Designing an antibody Fv against a GIY-YIG domain protein

How does an antibody grip a surface where greasy side chains and an exposed strand backbone lie among acidic residues? It must cover the nonpolar parts while supplying partners for any polar groups it buries. The target here is a GIY-YIG domain-containing protein from Hyphomonadaceae, possibly a single domain of it. All structures and binding changes below are computed, not measured.

Target sequence: MRDAGPAIWIYMLRCSNGAYYTGTYRGADVTVRVYEHNTRKFADSYTGRYLPVELAWCAASESIIDAVAFERQIKGWSRAKKDALIRGDYDALPALSRNRQQRNTSS

Starting antibody: VH: QVQLQESGPGLVKPSETLSLTCTVSGYSITRFFDWNWIRQPFGKGLEWMGYISSRGGTYFNPSLKNRVTISRDTSKNQFSLKLSSVTAADTAVYYCARTDSMFRLGYWGQGTTVTVSS VL: DIQMTQSPSSLSASVGDRVTITCRASQDISKFLNWYQQKPGKAPKLLIYYASRLQSGVPSRFSGSGSGTDYTFTISSLQPEDIATYFCQQGYTYYSTFGGGTKLEIK

A model of the two together, with the target as the first chain:
């Protein structure tokens, strides 16, 4: 039950062209992943064309299944919804509640 | 809009268990983000006590030596704090708060004072 | 665990002054450093997150900067309503750590 820290992150990057990139990361510090993008570890990805990138949004999860599901959901959102997520304007994002309840990981 | 409200007894005797509940409206505690208990002795700084995650996982301040339990009742959208074996040093204002994205504490309850006195 | 050293512990300044408060972390916290304002009898209110980002609805006279272990909070032109205690907080680890606070008074 008690954990030394969160192991799974969902994150969104702002690319140099202003586009958003979403991903998941396992590790102690999501900014290591931001560094990996900026040092071209993922040169073939979208981010490799539009460096530097910066962290626009992140949150931790205990479940890789939940993290991947949420990351896929965010990836499909309009720019307006992604901007609302970044601002913390959750009233504009009612779909989050329904989608989390559909996962079978609720406790 | 998200609101948090602490409730519970304001007076607790030494060696007993302090018990508080946070009632959340406008956001499900089973959704994304974490639900914290934080306390502040009068005129002093803030001390993080622990949180319960959206999945029910619990994490605690090591300095409290396992005296802390955090639980939830998802049907009432509530999460609760128990602090065992209290002393006068546990007299404080107790807050509940939500950890938002970027690990900021964006929403706080108004706080409730608990006095430990015989 | 990560210790936060906040200075000064108290500060007096005049309306219109520039006010600076600092926090030092015992280790690199990757900009996961937040600033809060607390007025007597009230809960803390978030002003700045991720070292330098302004929370929605917060006046632009408040700002933050820093990276690594050293972080600074600034009020560019002190207003009478800014009388409060200010706290920094690291959100880098699963456990949060707060600075000791700075009590700000008007001369």

H: and L: mark heavy- and light-chain residues, numbered sequentially along each chain; unprefixed residues belong to the target. Each mutant is compared with the template, the best design so far.

1. Does the mutant H:S53R, H:G56S, H:F60D bind more strongly, more weakly or equally? More weakly, by prediction. In CDR-H2, H:Arg53 touches Glu62 without serine's hydrogen bond, though H:Ser56 makes a new one. H:Asp60 loses phenylalanine's faint contact with Arg2. The pose shifts, parting H:Arg55 from Ser63 and H:Phe103 from Ala60, which may outweigh the new bond.

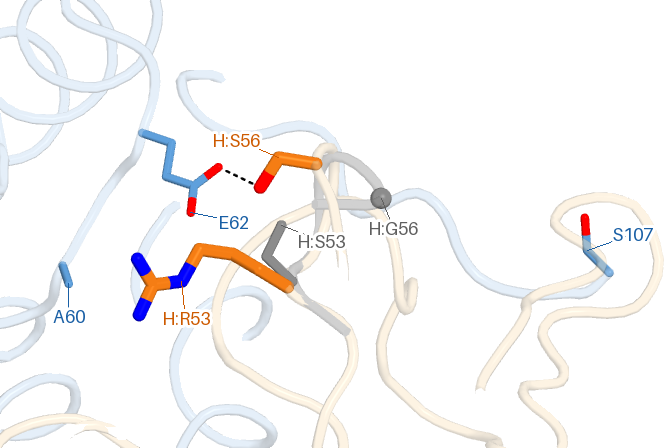
H:S53R and H:G56S near Ala60 and Glu62, with old side chains gray, new ones orange and target residues blue. The close-ups each come from a single predicted structure, whose polar contacts are dashed; the text follows the consensus of the predictions, so the two can differ.

2. Do H:R31G, L:F32H and L:Y50K help the antibody stick? No, predicted binding is far worse, and no reliable pose emerges. H:Arg31 only grazed Leu96, but L:Phe32 covered Thr31 and Cys58, and L:Tyr50 covered Leu55. More polar replacements plausibly suit this patch poorly.

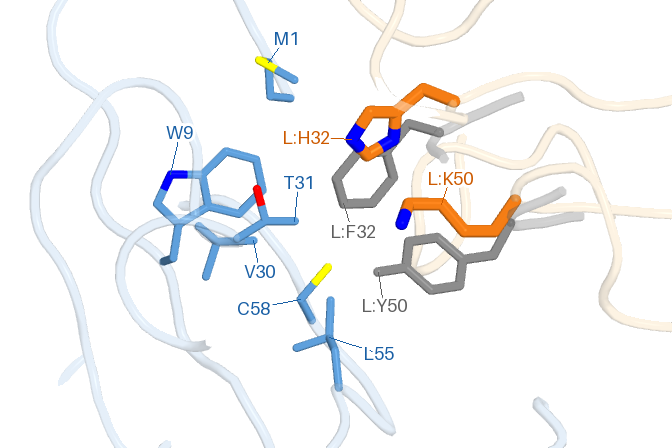
L:F32H and L:Y50K near Thr31, Leu55 and Cys58.

3. Is the mutant H:R31D, L:F32E, L:R53I stronger or weaker than the template? Much weaker in the model, which cannot place it with confidence. A carboxylate replaces the ring against Thr31 and Cys58, and isoleucine cannot supply the hydrogen bonds from L:Arg53 to the Leu55 and Ala56 backbone. Either could matter, as could the new charge at H:31.

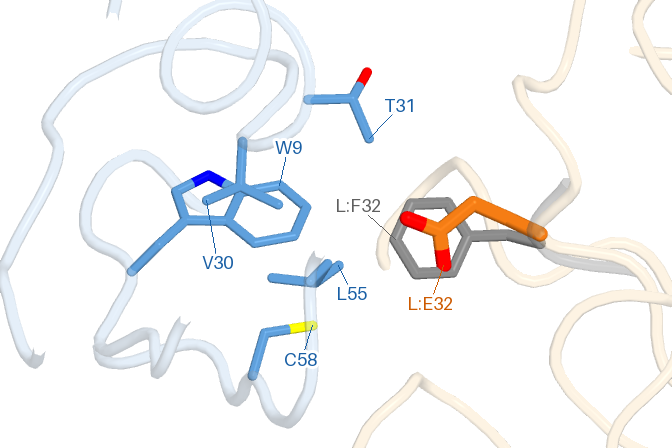
L:F32E, laid onto the earlier design's pose, near Trp9, Thr31 and Cys58.

4. Where does H:R31N belong: stronger, weaker or unchanged? Predicted binding is essentially unchanged. In CDR-H1, arginine brushed Leu96 and asparagine brushes Ala95 and Leu96, so little seems to be at stake. H:Tyr59 loses some contact with Glu62.

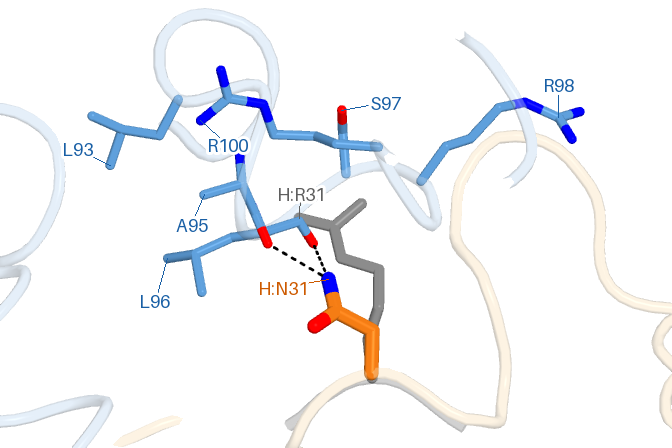
H:R31N near Ala95 and Leu96.

5. Does H:F103Y improve the grip? No, it is predicted to weaken it. This CDR-H3 phenylalanine lies against Trp9, Cys58, Ala59 and Ala60, whereas tyrosine keeps only Trp9. The added hydroxyl is probably awkward to accommodate on this nonpolar strand surface.

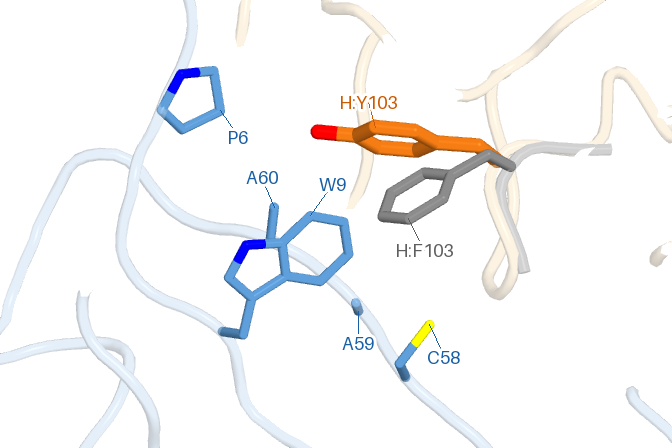
H:F103Y near Trp9, Cys58, Ala59 and Ala60.

6. Is L:Y94I a stronger or weaker binder? Neither; it is modelled as about on par. The CDR-L3 tyrosine rested on Ala4 and Gly5, while isoleucine just reaches Asp3, and H:Tyr59 again eases off Glu62. The ring's contact with the target's N-terminal stretch appears dispensable.

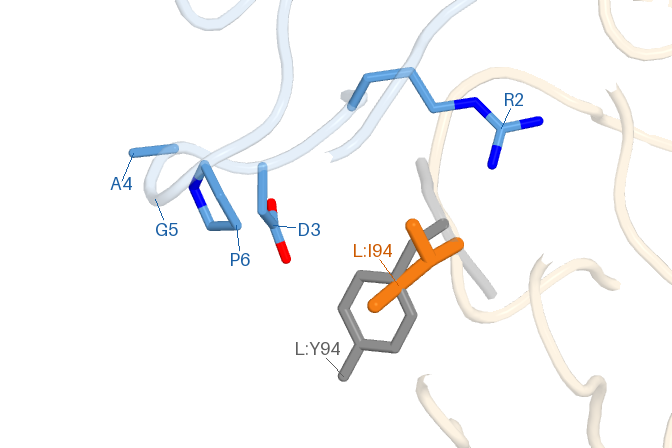
L:Y94I near Asp3, Ala4 and Gly5.

7. Does H:M102F strengthen binding, weaken it or leave it alone? It strengthens predicted binding and becomes the template. Phenylalanine keeps methionine's contacts with Leu55, Trp57 and Cys58 and the backbone hydrogen bond to Cys58, while adding Ala56. A flat, rigid ring probably covers this strand better. H:Asp100 gains Tyr90 and L:Phe32 gains Trp9, although H:Phe103 leaves Cys58 and the hydrogen bonds from H:Ser101 to Trp57 and L:Arg53 to Ala56 lapse.

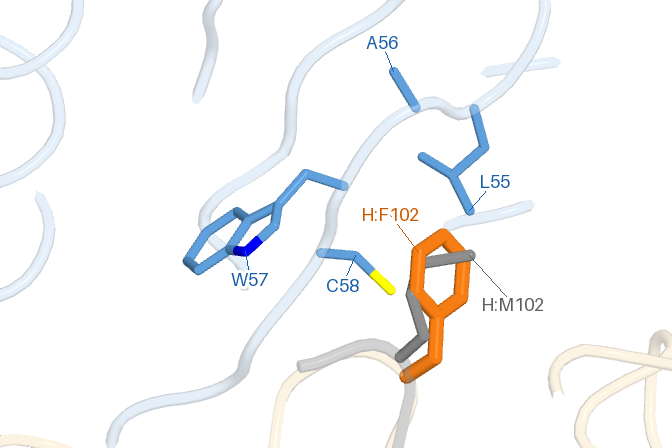
H:M102F along Leu55, Ala56, Trp57 and Cys58.

8. Do H:G57Y, H:S101N and H:F102W tighten the complex? No, computed binding worsens. H:Trp102 and H:Asn101 keep their predecessors' contacts, and H:Tyr57 leans on Glu62, which glycine scarcely reached. However, Glu62 loses its hydrogen bond from H:Tyr59 and now lies near the like-charged H:Asp34, while L:Phe32 leaves Thr31. Repulsion may contribute, but no single substitution can be blamed.

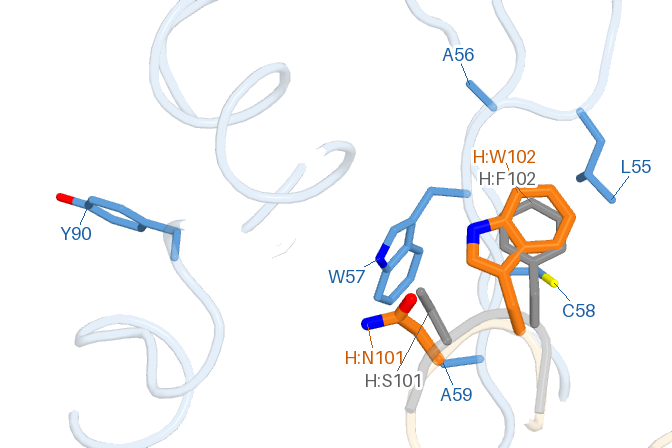
H:F102W and H:S101N near Leu55, Trp57 and Cys58.

9. Is H:S101G stronger or weaker than the template? Stronger, by prediction, and it is carried forward. Serine sat against Trp57; glycine only skims Trp57, Cys58 and Tyr90. Removing the side chain may let CDR-H3 settle differently, since H:Arg104 now hydrogen-bonds to the Ile86 backbone. H:Arg31 also reaches Ser97, while H:Gln1 and H:Tyr59 lose hydrogen bonds to Asp91 and Glu62, respectively.

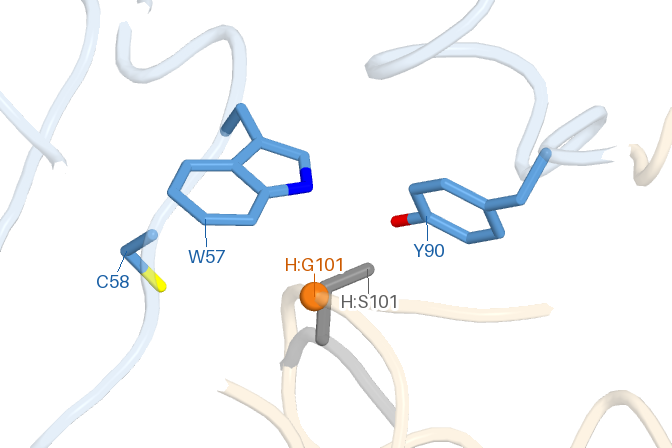
H:S101G near Trp57, Cys58 and Tyr90.

10. How does the mutant H:F102P, H:R104G, L:Y94S sort: stronger, weaker or unchanged? Far weaker, in the model. Proline, which has no backbone NH, loses the Cys58 hydrogen bond and most strand contact. Glycine drops the bond to Ile86, and serine only brushes the N-terminal stretch that tyrosine covered. New heavy-chain contacts with Arg2 and Ala4 apparently cannot compensate.

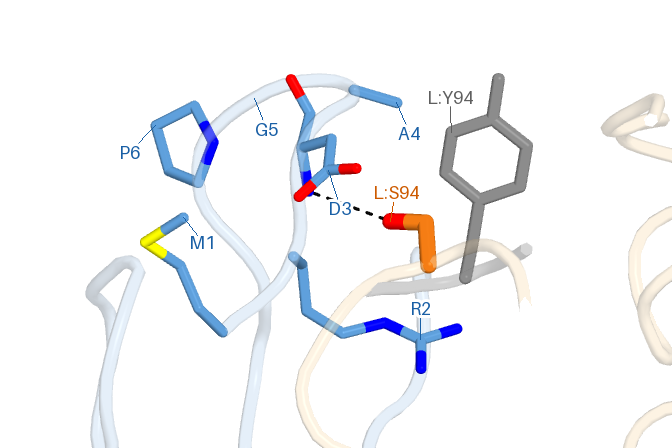
L:Y94S near Asp3, Ala4 and Gly5.

11. Would H:R98W, H:F102L and L:F32Y make the antibody hold better? No, predicted binding falls sharply and the pose moves. H:Trp98 keeps arginine's contact with Tyr90, but H:Leu102 retains only Leu55 and Trp57, losing the Cys58 backbone bond. L:Tyr32 gives up Trp9 and Cys58 and hardly meets Thr31. Both chains seem to loosen their hold on the central strand.

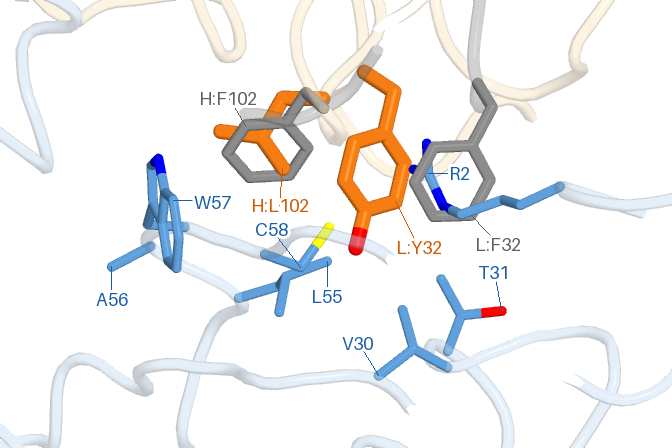
H:F102L and L:F32Y near Thr31, Leu55, Trp57 and Cys58.

12. Is L:Y92Q the stronger or weaker binder? Neither, as predicted binding stays about level. Tyrosine touched and hydrogen-bonded to Asp29, which glutamine merely grazes. H:Arg31 also leaves Ser97, and H:Phe103 leaves Ala59. The contacts do not explain why these losses cost so little.

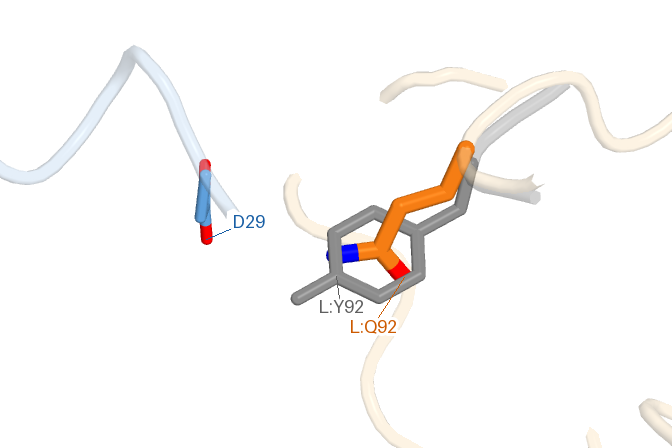
L:Y92Q beside Asp29.

13. Is binding stronger, weaker or unchanged with H:R31N, H:R98L and L:Y92Q together? Stronger, by prediction, making this the template. H:Asn31 trades arginine's Ser97 contact for Leu96, hydrogen-bonding to its backbone. H:Leu98 largely withdraws from Tyr90, which H:Val2 now meets, and H:Gln1 regains Asp91. L:Gln92 again lacks the Asp29 bond. H:R31N was neutral on the starting design and L:Y92Q on the preceding template, but H:R98L is untested alone, so the credit stays with the combination.

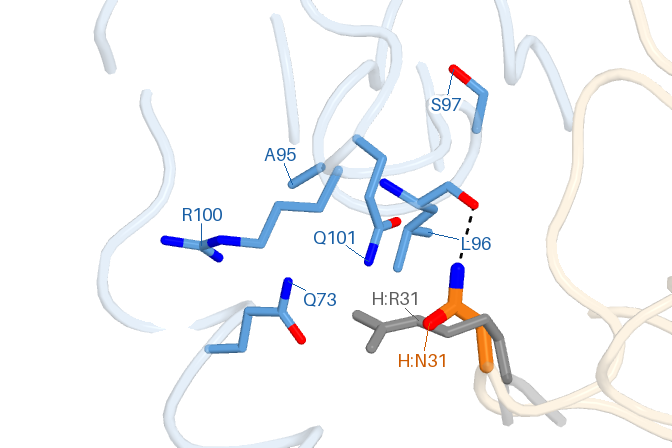
H:R31N near Ala95, Leu96 and Ser97.

14. Do H:G101Y, H:F103Y and L:F32Y improve binding? No, the prediction is worse. H:Tyr101 adds contact with Trp57 and hydrogen bonds to the Ile86–Gly88 backbone, but H:Arg104 and L:Gln55 lose their bonds there. H:Tyr103 keeps Trp9 and Ala60. L:Tyr32 exchanges Trp9, Thr31, Leu55 and Cys58 for a hydrogen bond to Asp29, and L:Tyr50 leaves Leu55. The new bonds probably do not repay what they displace.

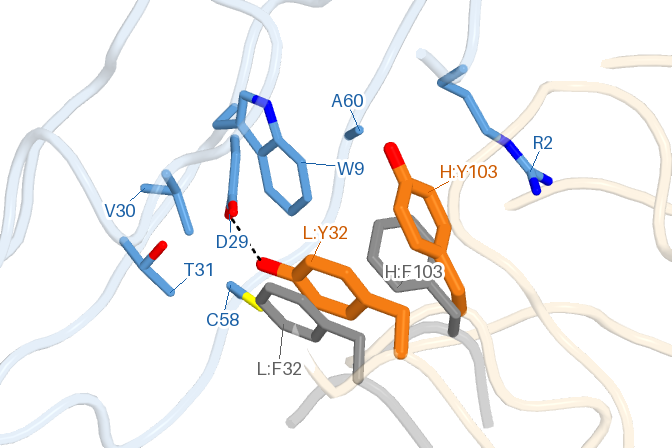
L:F32Y and H:F103Y near Trp9, Asp29, Cys58 and Ala60.

15. Is H:S28R stronger or weaker than the template? Neither; computed binding is about the same, so the template stands. This CDR-H1 serine grazed Leu96, and arginine forms a main-chain hydrogen bond with it. That bond does not use the new side chain, which may explain the small effect.

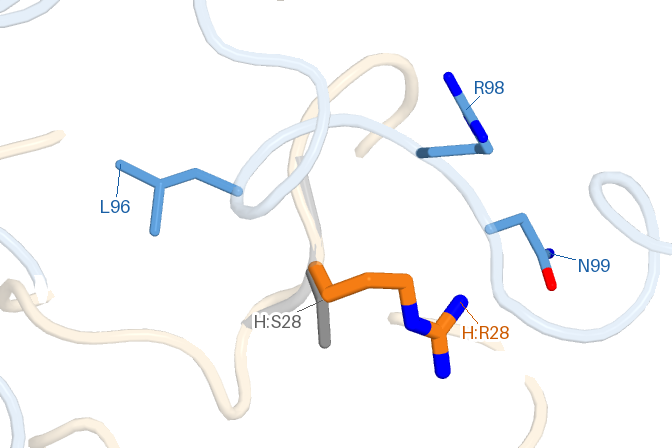
H:S28R near Leu96.

The best design is mutant 13, carrying H:R31N, H:R98L, H:S101G, H:M102F and L:Y92Q. It is predicted to bind far better than the start, with a confidently modelled interface.

Final antibody: VH: QVQLQESGPGLVKPSETLSLTCTVSGYSITNFFDWNWIRQPFGKGLEWMGYISSRGGTYFNPSLKNRVTISRDTSKNQFSLKLSSVTAADTAVYYCALTDGFFRLGYWGQGTTVTVSS VL: DIQMTQSPSSLSASVGDRVTITCRASQDISKFLNWYQQKPGKAPKLLIYYASRLQSGVPSRFSGSGSGTDYTFTISSLQPEDIATYFCQQGQTYYSTFGGGTKLEIK

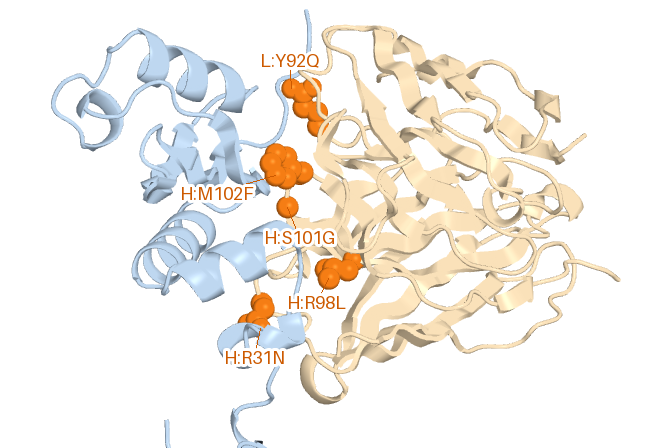
The final complex, with the target pale blue, the binder pale orange and side chains that differ from the start as orange spheres.

What does this target want? The predictions favor nonpolar rings over Trp9 and the Leu55–Ala60 strand: phenylalanine at H:102, with its backbone bond to Cys58, and at H:103, with glycine preceding them at H:101. Phenylalanine at L:32 also looks preferable, though it was only replaced in combinations. Around this core, the final model has H:Phe32 and H:Phe33 against Phe70, a salt bridge from H:Arg55 to Asp66, and H:Asp100 bonded to Tyr90. H:Asn31, H:Arg104 and L:Arg53 offer hydrogen bonds to the target's backbone. H:28, L:92 and L:94 tolerate the single substitutions tried.

The predictions argue against a hydroxyl at H:103. Less directly, they argue against polar replacements at L:32, losing the backbone bond at H:102, bulk at H:101 and an acidic group close to Glu62.